Engineer: The target is an Imm33 domain-containing immunity protein from Actinomycetaceae: MADTQSPEIPEFIPKSGACLVTNTILSGEGRLKWCVREESARPEDNGWRFFSHIDTDEYLADPSNFTVISFNHAIRIEPAVMGLYDLPVGTDVQLVVDEKGRRFMDNETGDVVIGPSSDGDSPEDTHED
The starting nanobody, numbered sequentially along its chain, is: EVQLQASGGGFVQPGGSLRLSCAASGATLRLSPKGWFRQAPGKEREFVSAIGFGRENTHYYADSVKGRFTISRDNSKNTVYLQMNSLRAEDTATYYCAWNVLDIWDPGLTYWGQGTQVTVSS

Folding the sequences together gives this model.
Amino acid sequence: MADTQSPEIPEFIPKSGACLVTNTILSGEGRLKWCVREESARPEDNGWRFFSHIDTDEYLADPSNFTVISFNHAIRIEPAVMGLYDLPVGTDVQLVVDEKGRRFMDNETGDVVIGPSSDGDSPEDTHED
Amino acid sequence: EVQLQASGGGFVQPGGSLRLSCAASGATLRLSPKGWFRQAPGKEREFVSAIGFGRENTHYYADSVKGRFTISRDNSKNTVYLQMNSLRAEDTATYYCAWNVLDIWDPGLTYWGQGTQVTVSS
Repeated sequence: MADTQSPEIPEFIPKSGACLVTNTILSGEGRLKWCVREESARPEDNGWRFFSHIDTDEYLADPSNFTVISFNHAIRIEPAVMGLYDLPVGTDVQLVVDEKGRRFMDNETGDVVIGPSSDGDSPEDTHED
Repeated sequence: EVQLQASGGGFVQPGGSLRLSCAASGATLRLSPKGWFRQAPGKEREFVSAIGFGRENTHYYADSVKGRFTISRDNSKNTVYLQMNSLRAEDTATYYCAWNVLDIWDPGLTYWGQGTQVTVSS
């Protein structure tokens, strides 16, 4: 199917702005894996940058390998991204998909940021996820 | 305003070691390839080493320094390092750090630090 003008990107989050994505994610060659929020470069830019699991340092060094898309378009590609929207500048996470489910883990601390975090193992938890 | 502060140069005898540091202030520049260049008097500036910003964490070295120099970074300190071992007279130069900004909105922007002098002499 040739989908050169994806006219039906749902508005999952109104006025959520634009983000950067590597072209391997857009082509489907790579799966969205690494997510970083940096300071916005311009008013429409919400600061999110998305990288696929196959993106090498050489690929990432070339700006032509990136495309600006709406944040709602990124959610269409990978729905888990919706949970990232309100996380602060400086967030640096990876998407992990395994038998425990789909979650975002902080790359510096290893903590689960979004998704099954405590696993319900702690008796001191006051909640269920 | 982004500023790069390079330090760690000095005088050392052949075979000695030095560690250069380059710290950024004014922005984190997490998504930025970082590198070191050097320039001896009367010569062109030449590439020494670089480190990529991706998860692959690729380390690049000029042939003349492979096995003797090691680049590393500490993102929490917004700093890149160059460990220089087995120094030789031909390593004498002013060393400059450079951080290339990945900004498809304004491509081609590179920040340069002030140079730090390395002198290798007996």

Analyst: All structures and binding effects here are predictions from computer-generated interfaces, not measurements.

Engineer: Is the effect of N57D on affinity positive, negative, or null?

Analyst: Strongly negative, as predicted. Binder N57, in CDR2, makes a backbone hydrogen bond with target D57. The aspartate variant has no reliable pose, but a negative charge beside that acidic residue would plausibly be repelled.

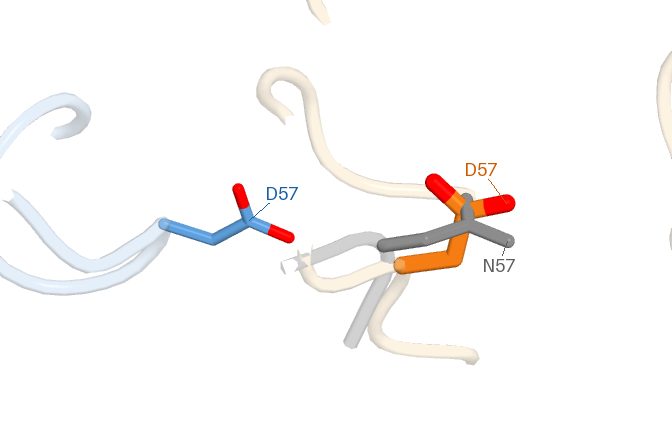
N57D near target D57, with the old side chain gray, the new one orange and target residues blue. Throughout, dashed lines are the polar contacts of just the one model drawn; the text counts only contacts that most of the models share.

Engineer: Is complex formation favoured or disfavoured by R30Y?

Analyst: Heavily disfavoured in the prediction. R30, in the binder's CDR1, forms a salt bridge with target D92. With tyrosine the complex can't be placed confidently, and the missing charge pair is a likely reason.

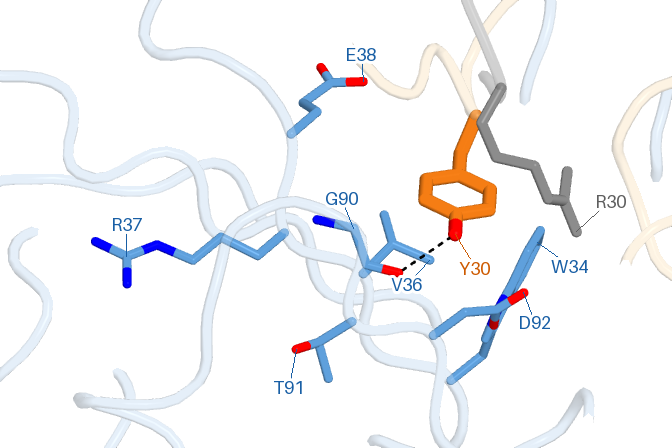
R30Y with target W34, V36, E38 and D92.

Engineer: What's the binding outcome of T58I?

Analyst: A large predicted reduction. Binder T58, in CDR2, rests against target D57 and hydrogen-bonds to it through both backbone and side chain. Isoleucine gives no trustworthy pose. It is branched like threonine but has no hydroxyl, which probably matters beside a carboxylate.

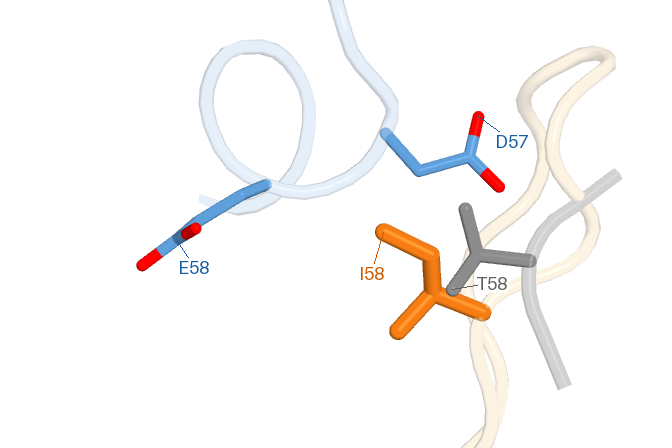
T58I with target D57 and E58.

Engineer: Can E56D be regarded as beneficial for engaging the target?

Analyst: No, it is predicted to be detrimental. Binder E56, in CDR2, lies against target T56 and hydrogen-bonds to the backbone of target D57, despite the like charges of D57 and E58 nearby. The new pose is uncertain, but aspartate may be too short for those contacts while still being repelled.

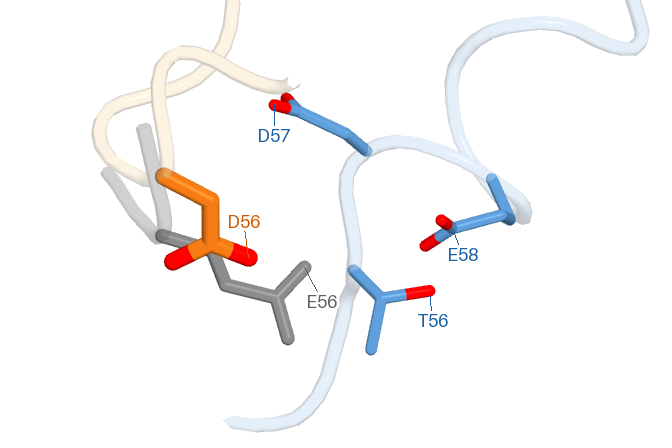
E56D with target T56, D57 and E58.

Engineer: What verdict would you give I104V?

Analyst: Unfavourable; predicted binding goes down. I104, in the binder's CDR3, sits on a hydrophobic patch of target L20, P63, F66 and V68. Valine keeps L20 and F66 but loses the others, so it seems too small for the patch.

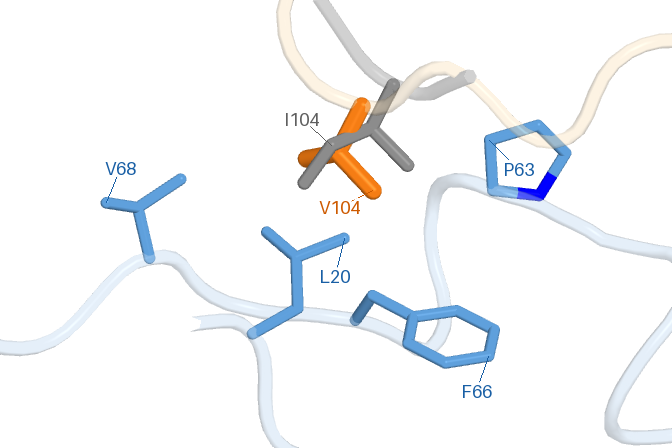
I104V with target L20, P63, F66 and V68.

Engineer: Quick sanity check on N100R: gain, loss, or wash?

Analyst: A predicted gain, and the swap joins the working design. Binder N100, in CDR3, has no lasting contact with the target, while arginine just grazes target A61 and P63. Binder I104 also picks up target T67, and binder R55 loses target N107. A positive charge may suit this acidic protein, but such light contacts don't settle the cause.

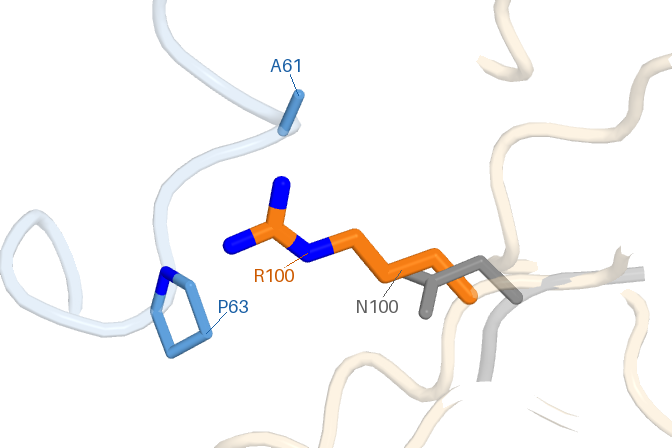
N100R with target A61 and P63.

Engineer: With R100 in place, is the effect of T58Y positive, negative, or null?

Analyst: Sharply negative in the prediction, with no dependable pose. Tyrosine has a hydroxyl, but at the far end of a bulky ring. Since isoleucine also fares badly, threonine's hold on target D57 probably depends on a small side chain with its hydroxyl close to the backbone.

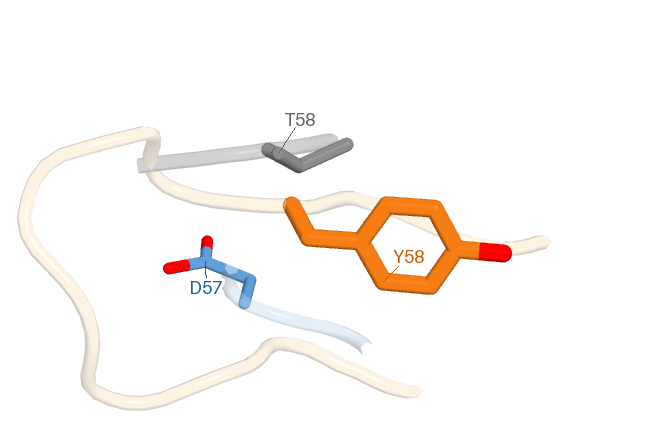
T58Y with target D57.

Engineer: Does I104L favour or disfavour complex formation?

Analyst: Neither; predicted formation is about the same, so I104 stays. Leucine keeps target L20 and V68, but trades P63, F66 and T67 for D45. Binder L102 gains target F51 and R49, including a backbone hydrogen bond to R49. Meanwhile binder R55 loses target W34, and binder W105 loses target A41 and D45. The changes appear to cancel.

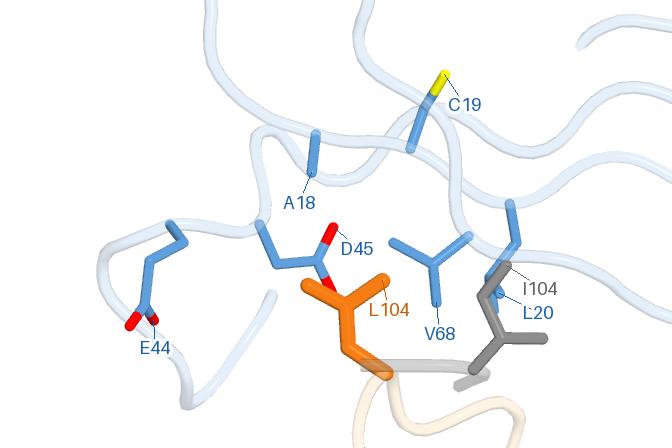
I104L, with the old binder laid onto the new pose, beside target L20, D45 and V68.

Engineer: What does R55F do for binding?

Analyst: No meaningful shift is predicted, and the swap is dropped. Binder R55, in CDR2, leans on target W34. Phenylalanine keeps that contact and adds target K33, Q94 and N107, so touching more of the target need not improve a design.

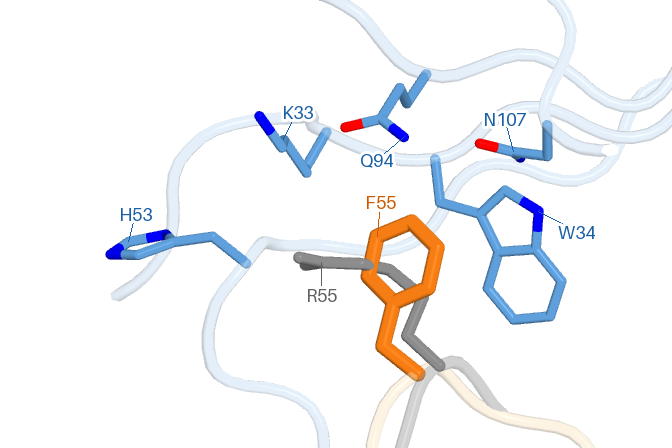
R55F with target K33, W34, Q94 and N107.

Engineer: Is R30Y beneficial now that the working design carries R100?

Analyst: No, it is still predicted to be detrimental. The salt bridge to target D92 goes, and tyrosine only brushes target E38 and G90. The effect also reaches CDR3, where I104 loses target P63 and F66 and W105 loses target A41. That suggests the salt bridge helps seat the whole binder.

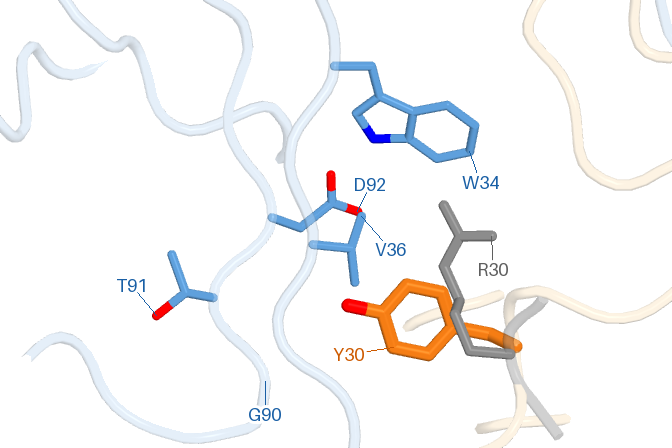
R30Y with target W34, V36, G90 and D92.

Engineer: Your verdict on D103S?

Analyst: Neutral; predicted binding is flat, and D103 stays. This binder CDR3 residue only skims target A41, and serine makes no consistent contact. Binder I104 loses target T67 at no evident cost. Position 103 seems to contribute little.

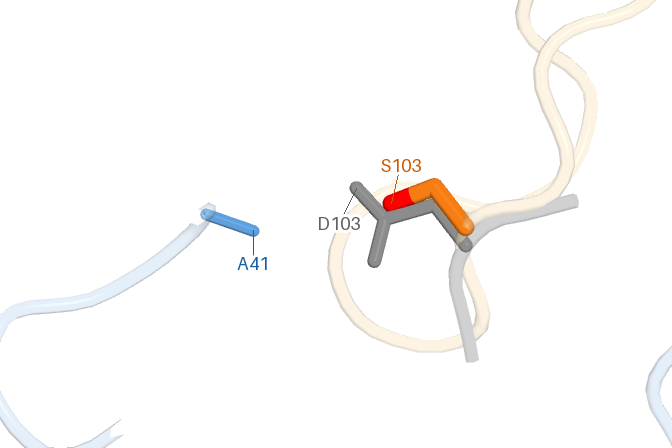
D103S with target A41.

Engineer: And R55L: gain, loss, or wash?

Analyst: A predicted gain, carried forward alongside R100. Leucine keeps arginine's contact with target W34 and adds target Q94, although binder L102 loses target F66. A compact hydrophobic side chain may fit against the tryptophan better than a long charged one. Phenylalanine reaches the same residues without benefit, so shape probably matters too.

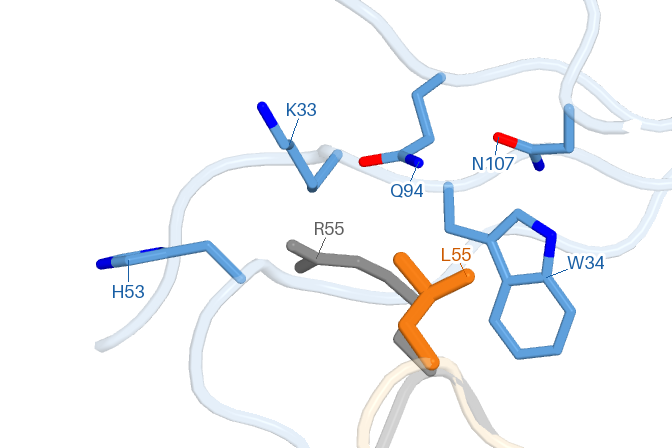
R55L with target K33, W34, Q94 and N107.

Engineer: Is the effect of P33N on affinity positive, negative, or null?

Analyst: Strongly positive, as predicted, so N33 enters the working design. Binder P33, in CDR1, makes no stable target contact, and asparagine only lightly meets target A61. The larger change is at binder L102, which leaves target A61 for the aromatic F51 and F66. Removing proline's backbone constraint may let the loops settle better, though asparagine's own contact hardly explains the size of the gain.

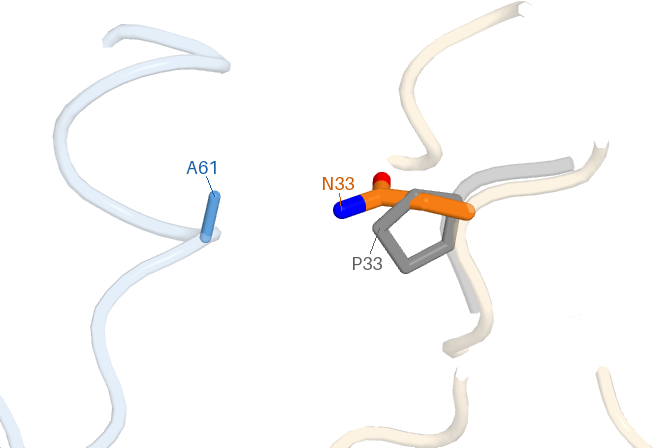
P33N with target A61.

Engineer: Is complex formation favoured or disfavoured by E56R?

Analyst: Neither, by the prediction, and E56 stays. Arginine keeps the contact with target T56 and removes the like-charge pairing with target D57 and E58, but loses the hydrogen bond to the D57 backbone. Those effects may offset each other. Given the aspartate result, length may matter more here than the sign of the charge.

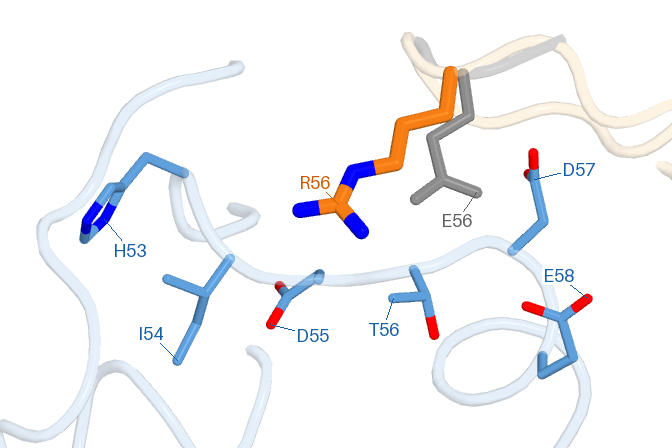
E56R with target T56, D57 and E58.

Engineer: What's the binding outcome of L31W?

Analyst: A steep predicted reduction. Binder L31, in CDR1, nestles among target W34, V36, E38, R49 and F51. Tryptophan loses W34 and V36 and reaches L20 and F66 instead. Binder R30 also comes away from target W34, while binder P107 meets target P63. The ring is probably too large for leucine's site and shifts the binder.

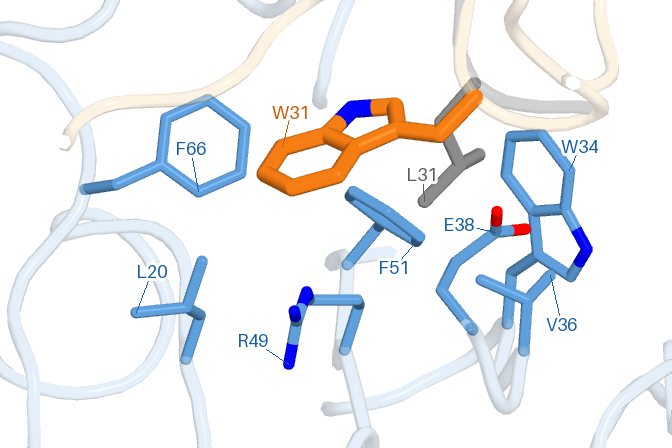
L31W with target L20, W34, V36, E38, R49, F51 and F66.

Engineer: Can T28S be regarded as beneficial?

Analyst: No, it is predicted to be inconsequential, so T28 stays. Neither threonine nor serine at this binder CDR1 position keeps up contact with the target, so the methyl group presumably has little to offer.

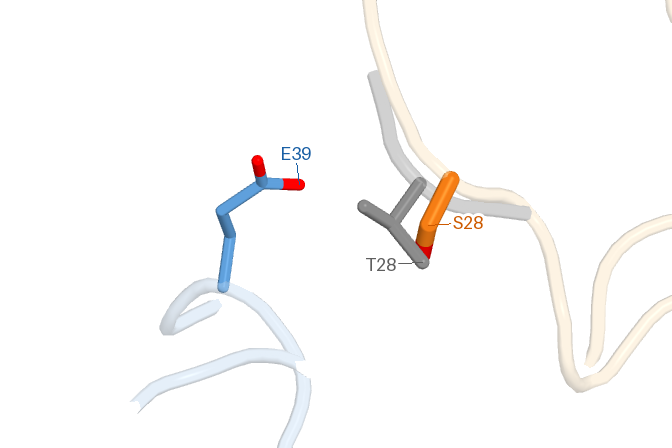
T28S with target E39.

Engineer: What verdict would you give I104L with N33 and L55 now present?

Analyst: Neutral again; predicted binding is level, and I104 stays. Leucine keeps target L20 and F66 and exchanges P63 and V68 for T67, while binder W105 loses target A41. The patch seems to accept either isomer, though the smaller valine falls short.

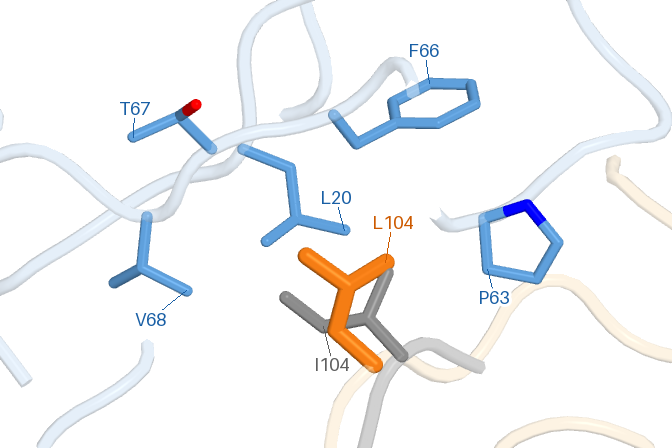
I104L with target L20, P63, F66, T67 and V68.

Engineer: Which design is best overall?

Analyst: The one carrying P33N, R55L and N100R. It is predicted to bind far better than the start, with a confidently modelled interface. Its sequence is: EVQLQASGGGFVQPGGSLRLSCAASGATLRLSNKGWFRQAPGKEREFVSAIGFGLENTHYYADSVKGRFTISRDNSKNTVYLQMNSLRAEDTATYYCAWRVLDIWDPGLTYWGQGTQVTVSS

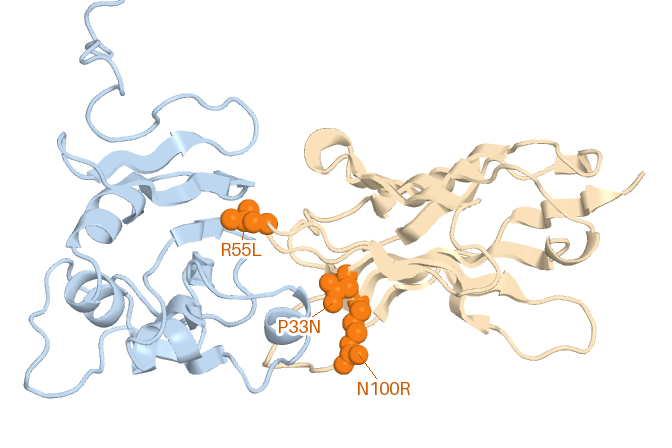
The whole final complex, with the target pale blue, the binder pale orange and the side chains that differ from the start as orange spheres.

Engineer: So what does this target want from a binder?

Analyst: The predictions favour hydrophobic side chains of the right size, with polar anchors beside them. Binder L31, F53 and L55 gather around target W34, and leucine is the preferred residue among those tried at 31 and 55. In CDR3, L102 covers target F51 and F66, position 104 takes isoleucine or leucine against L20 and F66, and W105 lies on A41, R42, D45 and V68. F53, L102 and W105 are never swapped, so their roles rest on contacts alone.

For anchors, the predictions favour arginine at binder 30 to pair with target D92. Around target D57, where CDR2 makes its backbone hydrogen bonds, they favour neutral asparagine at binder 57 and small, polar threonine at 58. Binder 56 accepts the long glutamate or arginine. N33 and R100 help despite scarcely touching the target, so positions at the edge deserve attention, although the serine swaps at 28 and 103 change little.

The swaps to avoid, on these predictions, are aspartate at binder 56 or 57, isoleucine or tyrosine at 58, tyrosine at 30, bulky tryptophan at 31 and undersized valine at 104.